# Walking through a nanobody interface with a Nocardiopsis phage tail fiber protein

The target was a phage tail fiber protein from Nocardiopsis, possibly a single domain of it.

Target sequence: MTNFVADFFDPMLDTGAETAVSASLHTSLPDSRGSAEVDGGAYSRQSVTWSDASGGTLTASSGVTFSVPSDTTVSHIGFWGSGGTWKGSARLNEPQPFPSSGTLTIDPLTISLENAE

Starting nanobody, numbered sequentially like the target: QVQLVEYGGGSVQAGGYLRLSCVASGSISDIGRMGWYRQAPGKERELVASIFIDNIKTYADSVKGRFTISRDNAKNTVYLQMNSLKPEDTAVYYCAAAEKGSLEFGYWGQGTQVTVSS

In silico complex, binder last:
Amino acid sequence: MTNFVADFFDPMLDTGAETAVSASLHTSLPDSRGSAEVDGGAYSRQSVTWSDASGGTLTASSGVTFSVPSDTTVSHIGFWGSGGTWKGSARLNEPQPFPSSGTLTIDPLTISLENAE
Amino acid sequence: QVQLVEYGGGSVQAGGYLRLSCVASGSISDIGRMGWYRQAPGKERELVASIFIDNIKTYADSVKGRFTISRDNAKNTVYLQMNSLKPEDTAVYYCAAAEKGSLEFGYWGQGTQVTVSS
């Protein structure tokens, strides 16, 4: 259990953000290599830039929009470095099913660091 | 028990616009995703757009760039702004809501007719 004030995390978030330059969608919890990425159709990873972290939250400078193929349920968003290095994932608060192809927009896109329970 | 009521349907010429709204009432704290489906005569019902809170939005390819979904949580209302309407958008539009964590929409409105004439 930790009990830091929220802005304690901001320098950590800003440093990590420098290395996370694109985002991906995943159909289940990815492993340490970024498994379960959406594949097919017009899907591709999307570039991300970040605003300075504030209050323990890192926010993308603009929302991100993905094309998603049919018969796909998106549960996680993933992040990658400039060399294609897996950085990690966040679970979407709600899974997003696509019985037909469509787009998924996340705006704002945020990542938070919090005290451990 | 969640009740959904749609407003704003009607007739418009191609290239026009309409704004639909859906007011939710009842046990709304259990609601996660809300969305709009449409069903044209002889066709299967299709998901047009969905929203979770106000930051995760989806759109069918057939409407992307033309339709915008939004949500006013203080009024428990979801909107569908429909621009650049085409005759192919003619359908009954249904508001739908899913319980938190559910992949399926379990609550449905009665539907509102949208007719786009060429």

Every structure here, and every verdict on whether binding rose, fell or held, came from computation rather than measurement.

## The binder's position 52 and its neighbours

The first design put tyrosine in place of the binder's Phe52, leucine in place of Asn55 and valine in place of Leu103. In predicted binding, it was a large step backward from the starting design. Phe52, in CDR2, had rested on the target's Asn93 and Glu94, while Asn55 had hydrogen-bonded to the target backbone at Asp107 and Pro108. Leu103, in CDR3, had covered the target's Pro95. The variant could not be placed reliably, and no single mutation could be blamed.

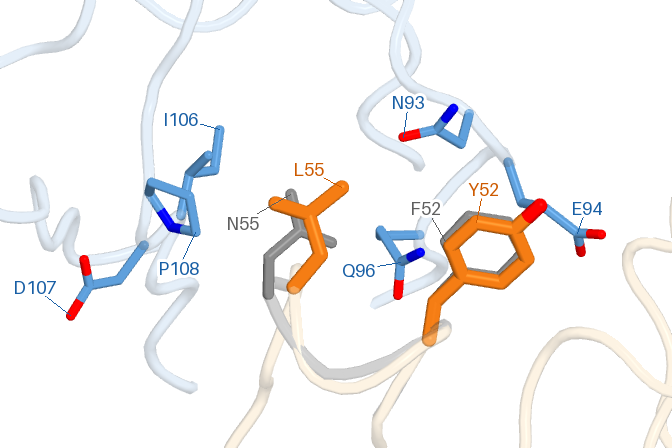
Leucine in place of Asn55 and tyrosine in place of Phe52, near target Asn93, Glu94, Asp107 and Pro108, with old side chains gray, new ones orange and target residues blue. The close-ups each come from a single predicted structure, whose polar contacts are dashed; the text follows the consensus of the predictions, so the two can differ.

Per the model, tryptophan in place of Phe52 probably impaired recognition of the target. The larger ring lay against the same target residues, Asn93 and Glu94, so the contacts did not explain the decline. Its extra bulk may have fitted poorly.

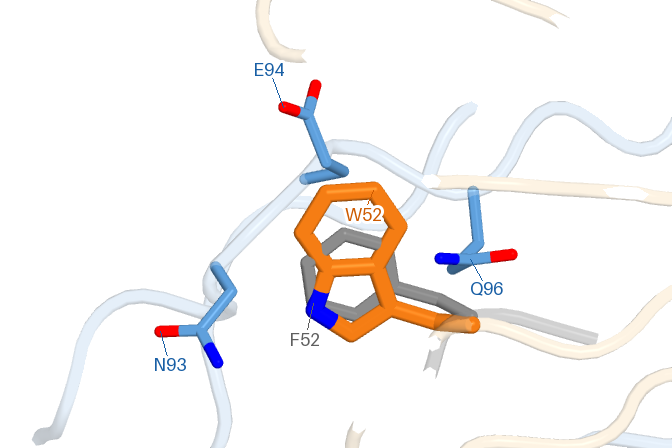
Tryptophan in place of Phe52, beside target Asn93, Glu94 and Gln96.

With leucine in place of Phe52, glutamate in place of Gly101 and valine in place of Ser102, predicted affinity rose. Leu52 kept the packing on target Asn93 and Glu94, and Glu101 kept glycine's backbone hydrogen bond to that glutamate. Val102, like the serine, only grazed it. Elsewhere, the binder's Arg33 settled against target Glu94, and its Ile56 reached target Leu104 and Ile106, suggesting a snugger fit. This design became the incumbent, with all three mutations.

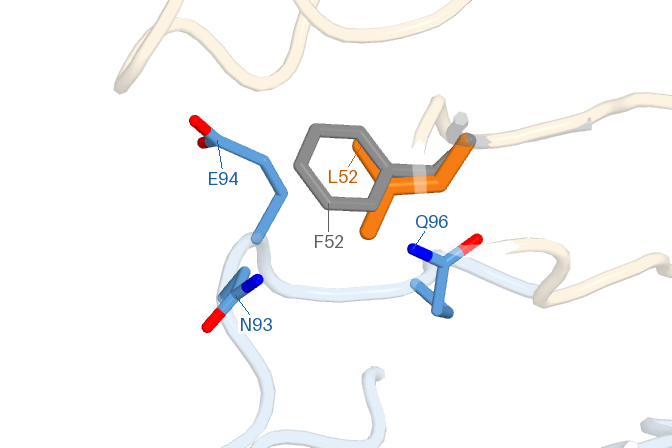
Leucine in place of Phe52, beside target Asn93, Glu94 and Gln96.

The variant with phenylalanine back in place of Leu52 looked, in the model, like a worse binder than the incumbent. Either side chain met target Asn93 and Glu94, but with the ring restored, the binder's Ile56 lost target Leu104 and Ile106, and its Thr58 also lost Leu104. In this background, leucine seemed to let nearby CDR2 residues reach that hydrophobic patch.

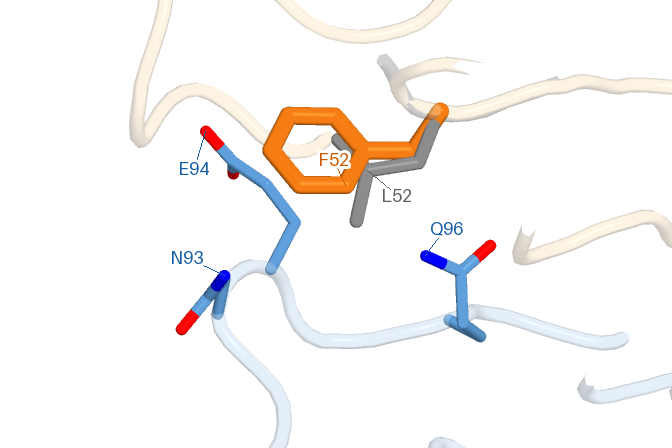
Phenylalanine in place of Leu52, beside target Asn93, Glu94 and Gln96.

## Backbone pairing in CDR2 and the CDR3 loop

The predicted affinity conferred by arginine in place of Lys57 and threonine in place of Glu101 trailed that of the incumbent. Position 57 still paired with target Thr105, backbone to backbone, and the backbone at 101 still bonded to target Glu94. Such bonds can survive many side-chain changes, and they left this decline unexplained.

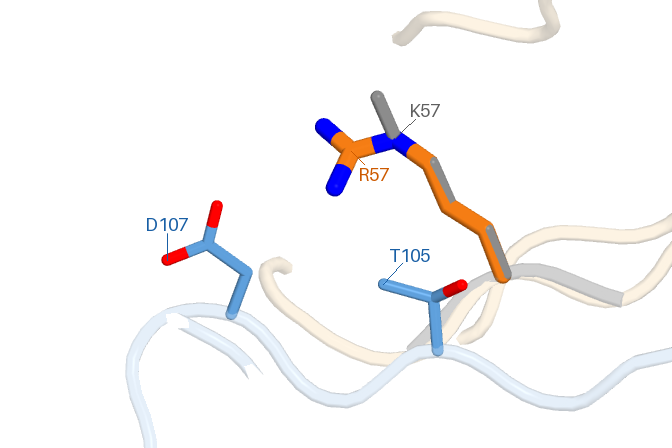
Arginine in place of Lys57, near target Thr105 and Asp107.

Lysine in place of Glu101, with phenylalanine in place of Leu103, was a large step backward in computed binding. These CDR3 positions had held target Glu94 and Pro95, but the variant yielded no trustworthy complex. Either the reversed charge or the bulkier ring could have been responsible.

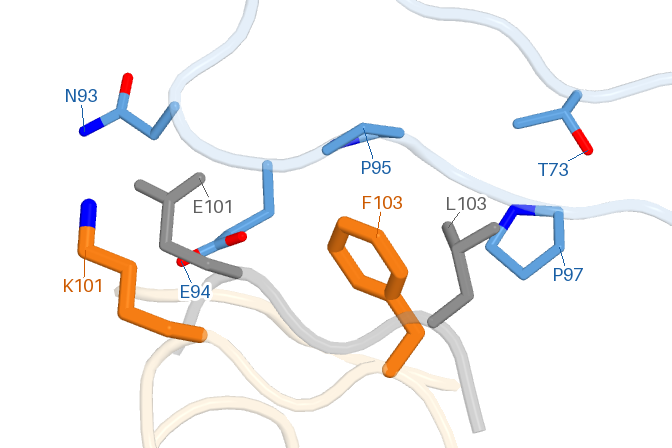
Phenylalanine in place of Leu103 and lysine in place of Glu101, near target Glu94, Pro95 and Pro97.

Valine in place of Tyr59 probably enhanced recognition, according to the model. The backbone pairing with target Thr103 persisted, and valine's branched side chain generally suits an extended strand. Although the binder's Thr58 lost target Leu104, its framework residues Leu47 and Asp61 gained packing on target Pro99 and Gly102, respectively. Its Glu101 also formed a salt bridge with target Arg91. The smaller side chain may have let the whole binder reseat, and Val59 joined the incumbent.

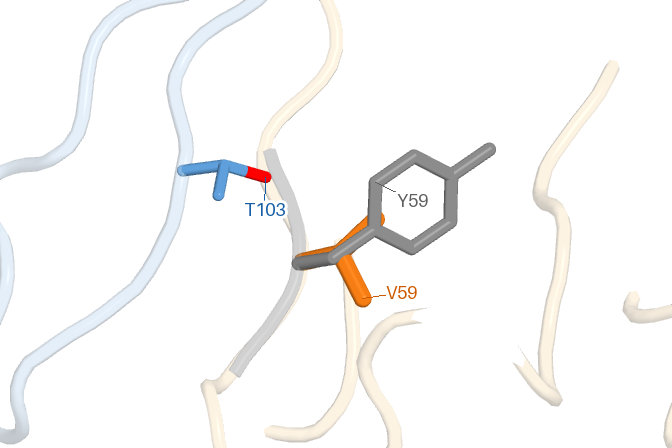
Valine in place of Tyr59, beside target Thr103.

## CDR1, CDR2 and the target's Glu94 to Pro97 stretch

With histidine in place of Arg33, modelled affinity fell sharply. This CDR1 arginine had lain along target Glu94 and Pro97 and hydrogen-bonded to the backbone of Pro95. Histidine packed on and bonded to Glu94 but missed both prolines, probably for lack of reach. The binder's Ile56 also left target Gln96, and the salt bridge to target Arg91 disappeared.

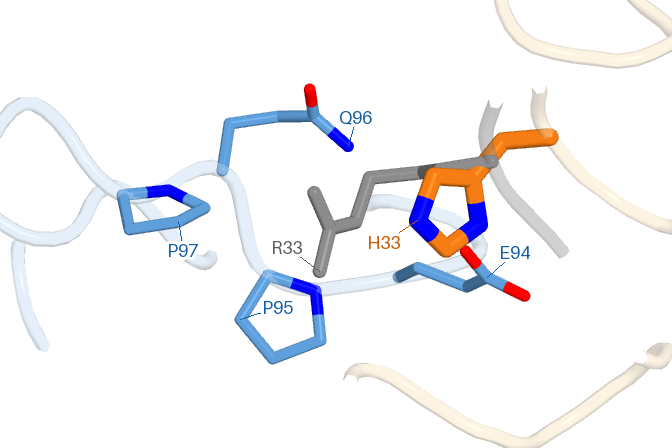
Histidine in place of Arg33, beside target Glu94, Pro95, Gln96 and Pro97.

The design carrying leucine in place of Ile56, alanine in place of Lys57 and methionine in place of Glu101 was predicted to be a much worse binder than the incumbent. The old residues had supplied packing on target Gln96, Leu104 and Ile106, pairing with Thr105, and the bridge to Arg91. Methionine could not form a salt bridge, but with no dependable binding arrangement to inspect, the cause stayed open.

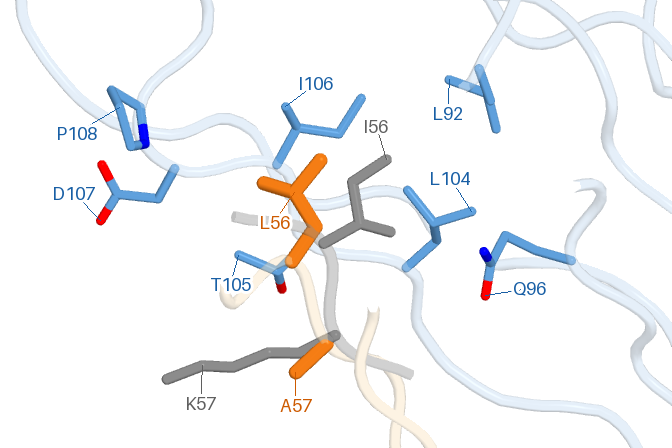
Leucine in place of Ile56 and alanine in place of Lys57, overlaid on the earlier design's pose near target Gln96, Leu104, Thr105 and Ile106.

The affinity expected from alanine in place of Arg33 trailed the incumbent's by a wide margin. Alanine's methyl group hardly reached target Glu94 and left Pro95 and Pro97 untouched. The binder's Ser50 and Asp54 found target Gln96 and Asn93, respectively, but Ile56 lost Gln96. Together with the histidine result, this suggested that the site needed arginine's long, positively charged side chain.

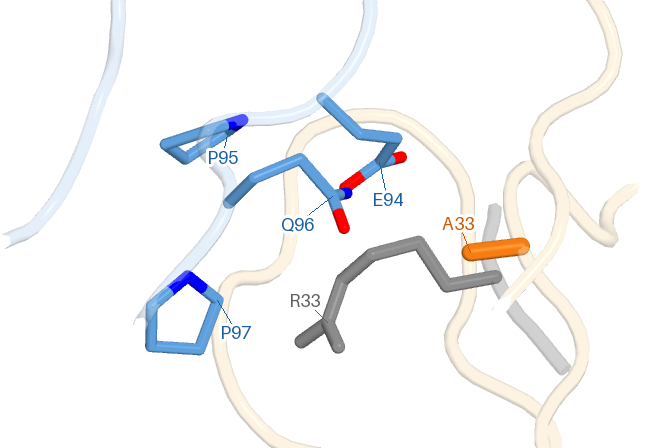
Alanine in place of Arg33, beside target Glu94, Pro95, Gln96 and Pro97.

## CDR3 and the target's prolines

Glutamine in place of Glu99, proline in place of Val102 and isoleucine in place of Leu103 made for a major setback in predicted binding. Gln99 remained marginal to the interface, Pro102 made no lasting contact, and Ile103 kept target Pro95 but lost Pro97. The binder's Glu101 and Arg33 lost their hydrogen bonds to target Glu94 and Pro95, respectively. Proline restricts the backbone and may have reshaped the loop, though its effect was not isolated.

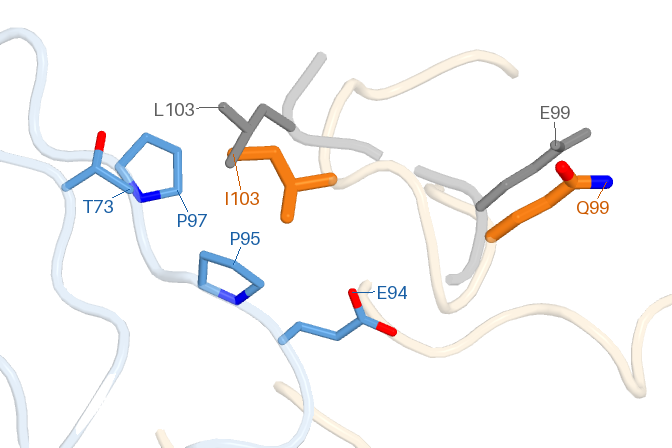
Isoleucine in place of Leu103 and glutamine in place of Glu99, near target Glu94, Pro95 and Pro97.

Per the model, aspartate in place of Leu103 probably impaired recognition severely. Leucine had covered target Pro95 and Pro97, whereas aspartate only brushed Pro95. The binder's Arg33 lost its packing as well, and Glu101 lost its salt bridge. Proline rings offer a nonpolar surface, likely a poor partner for a short, charged side chain that prefers water.

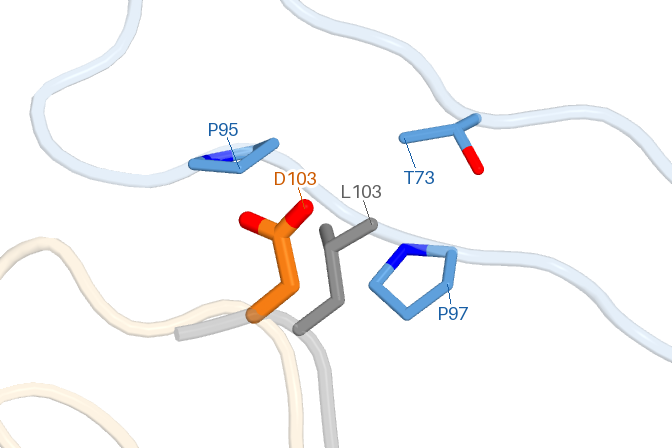
Aspartate in place of Leu103, near target Thr73, Pro95 and Pro97.

## Around the target's Glu94 and its Leu104 to Pro108 segment

With alanine in place of Gly32, proline in place of Ile56 and glutamate in place of Val59, computed affinity dropped steeply. Ala32 gained packing on target Glu94, Pro56 kept target Gln96 and Leu104 but lost Ile106, and Glu59 preserved the pairing with target Thr103. The binder's Asn55 gained hydrogen bonds, while Arg33 lost its bond to target Pro95 and Glu101 its salt bridge. Proline might have strained the CDR2 strand, but the three mutations could not be separated.

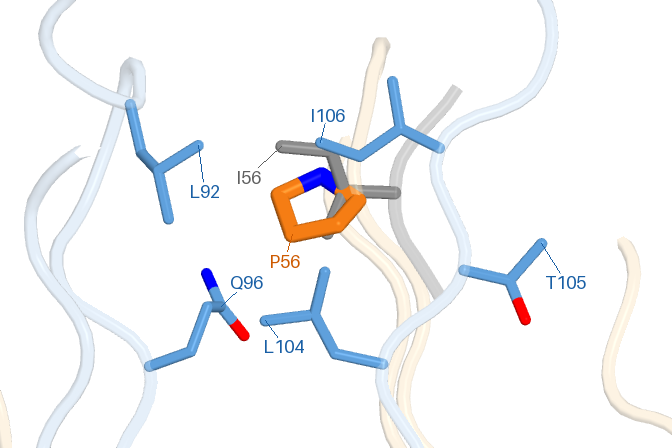
Proline in place of Ile56, near target Gln96, Leu104, Thr105 and Ile106.

The variant with arginine in place of Gly32 looked like neither a better nor a worse binder in the prediction, and the incumbent stayed. Arginine packed against target Glu94, which glycine had scarcely reached. Meanwhile, the binder lost its hydrogen bond to target Pro95, Ile56's contact with target Gln96, and the bridge to target Arg91. Gains and losses may have cancelled, a caution against blaming other declines on those contacts alone.

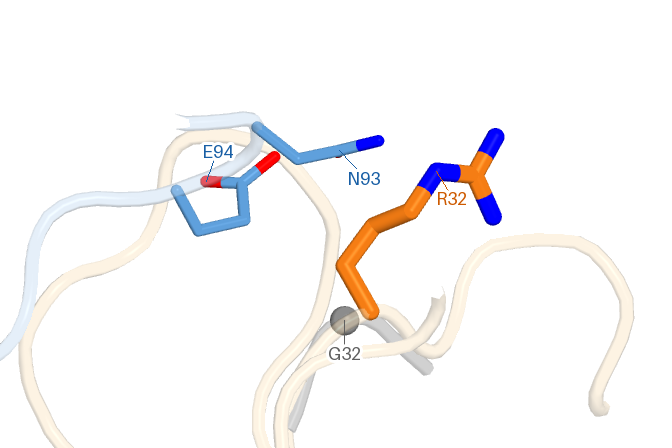
Arginine in place of Gly32, beside target Asn93 and Glu94.

The modelled affinity with isoleucine in place of Asn55 fell far short of the incumbent's. Asparagine had only skimmed target Thr105 through Pro108, while isoleucine made a backbone bond with Asp107 and packed on Pro108. However, the binder's Ile56 lost target Ile106, and the Pro95 bond and Arg91 bridge to the target both broke. The contacts hardly explained so large a drop; asparagine may have suited the turn of CDR2 better than a branched, hydrophobic residue.

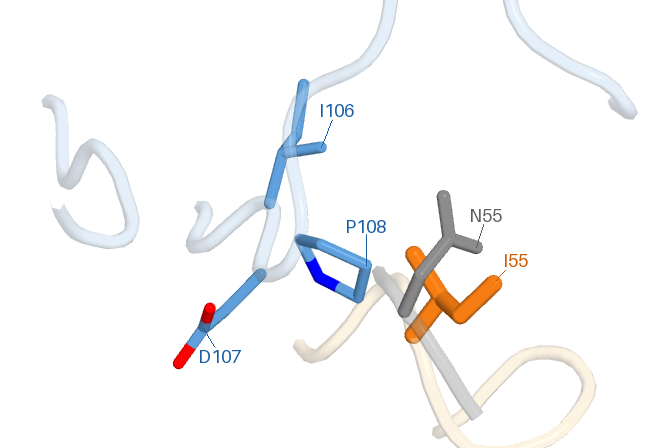
Isoleucine in place of Asn55, near target Ile106, Asp107 and Pro108.

Isoleucine in place of Leu52, lysine in place of Asp54 and leucine in place of Glu101 together took predicted binding a long way backward. Leu52 had packed on target Glu94, Asp54 had been peripheral, and Glu101 had bridged to target Arg91. The model found no convincing way to seat the variant. Removing two negative charges and adding a positive one may have mattered, as may the altered shape at 52.

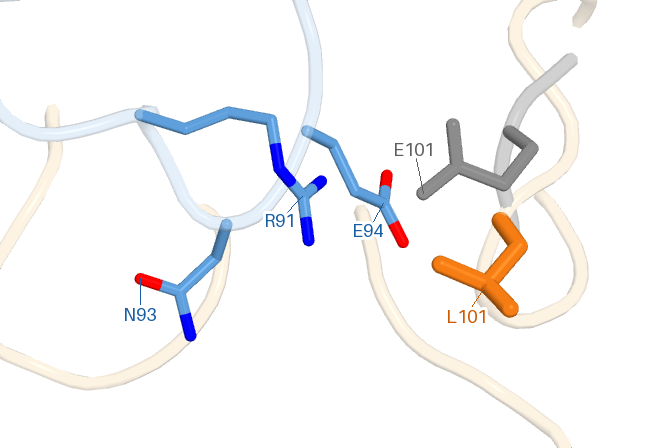
Leucine in place of Glu101, near target Arg91, Asn93 and Glu94.

Tyrosine in place of Lys100 probably weakened recognition, by the model's account. The ring packed on target Glu94, which lysine had only approached, but the binder's Arg33 lost its hold on target Pro95 and Pro97. The new contact may have come at arginine's expense, and it also removed a positive charge near the target's glutamate.

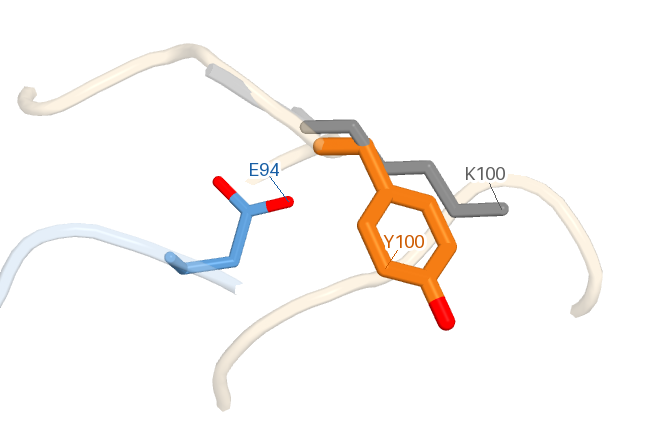
Tyrosine in place of Lys100, beside target Glu94.

With phenylalanine in place of Leu52 and threonine in place of Ile56, predicted affinity rose. Phe52 packed on target Asn93 as well as Glu94, whereas leucine by then met only Glu94. Thr56 kept target Gln96 but gave up Leu104 and Ile106. The binder's Asn55 gained a hydrogen bond to the backbone of target Asp107, while Arg33 lost its bond to target Pro95. Phenylalanine had fared worse earlier beside Ile56, so the smaller threonine may have accommodated the ring, although position 59 had also changed since then. Both mutations were kept.

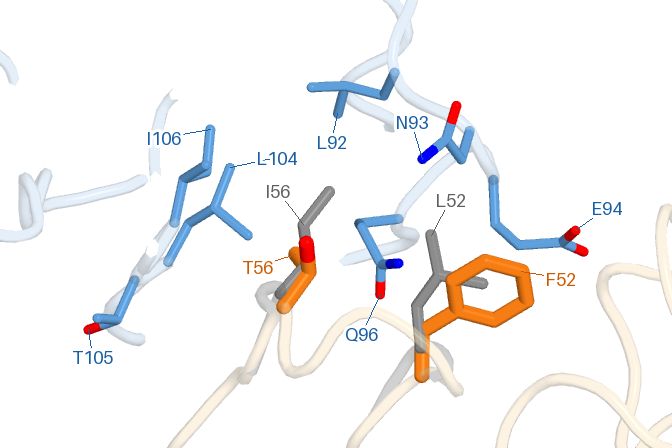
Threonine in place of Ile56 and phenylalanine in place of Leu52, near target Asn93, Glu94, Gln96, Leu104 and Ile106.

## The interface as a whole

That design was the best overall, with a confidently modelled interface and far better predicted binding than the start. It differed from the starting nanobody at Thr56, Val59, Glu101 and Val102.

Final sequence: QVQLVEYGGGSVQAGGYLRLSCVASGSISDIGRMGWYRQAPGKERELVASIFIDNTKTVADSVKGRFTISRDNAKNTVYLQMNSLKPEDTAVYYCAAAEKEVLEFGYWGQGTQVTVSS

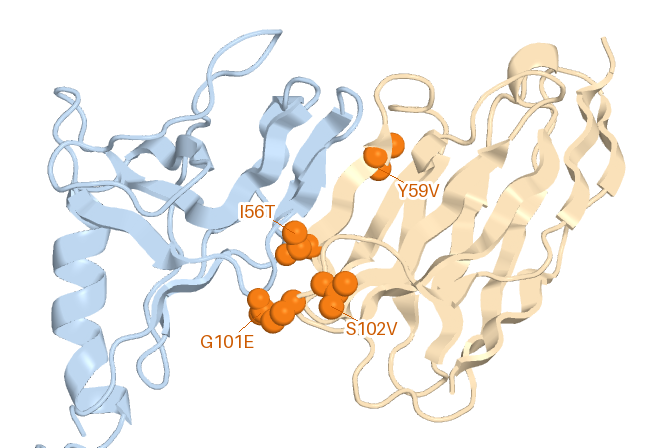
The whole final complex, with the target pale blue, the binder pale orange and side chains that differ from the start as orange spheres.

The predictions favored a binder that paired its backbone with the target, using Lys57, Val59 and Asp61 against target Thr105, Thr103 and Ser101, respectively. Compact valine was preferred to tyrosine at 59. Along the target's Glu94 to Pro97 stretch, they favored long, positive Arg33 and nonpolar Leu103. Acidic Glu101 could bridge to target Arg91 despite lying near the like-charged Glu94, though its contribution was never isolated.

Binder positions 52 and 56 appeared best chosen together, with leucine suiting isoleucine and phenylalanine doing better still alongside threonine. Polar Asn55 and Asp54 supplied hydrogen bonds to target Asp107 and Asn93, respectively.

The predictions argued against shortening Arg33 and against aspartate at 103, isoleucine at 55, tryptophan at 52 or tyrosine at 100. Prolines at 56 or 102 and replacements for Glu101 were also suspect, though tried only alongside other mutations. Extra packing on target Glu94 was not, by itself, enough to raise predicted affinity.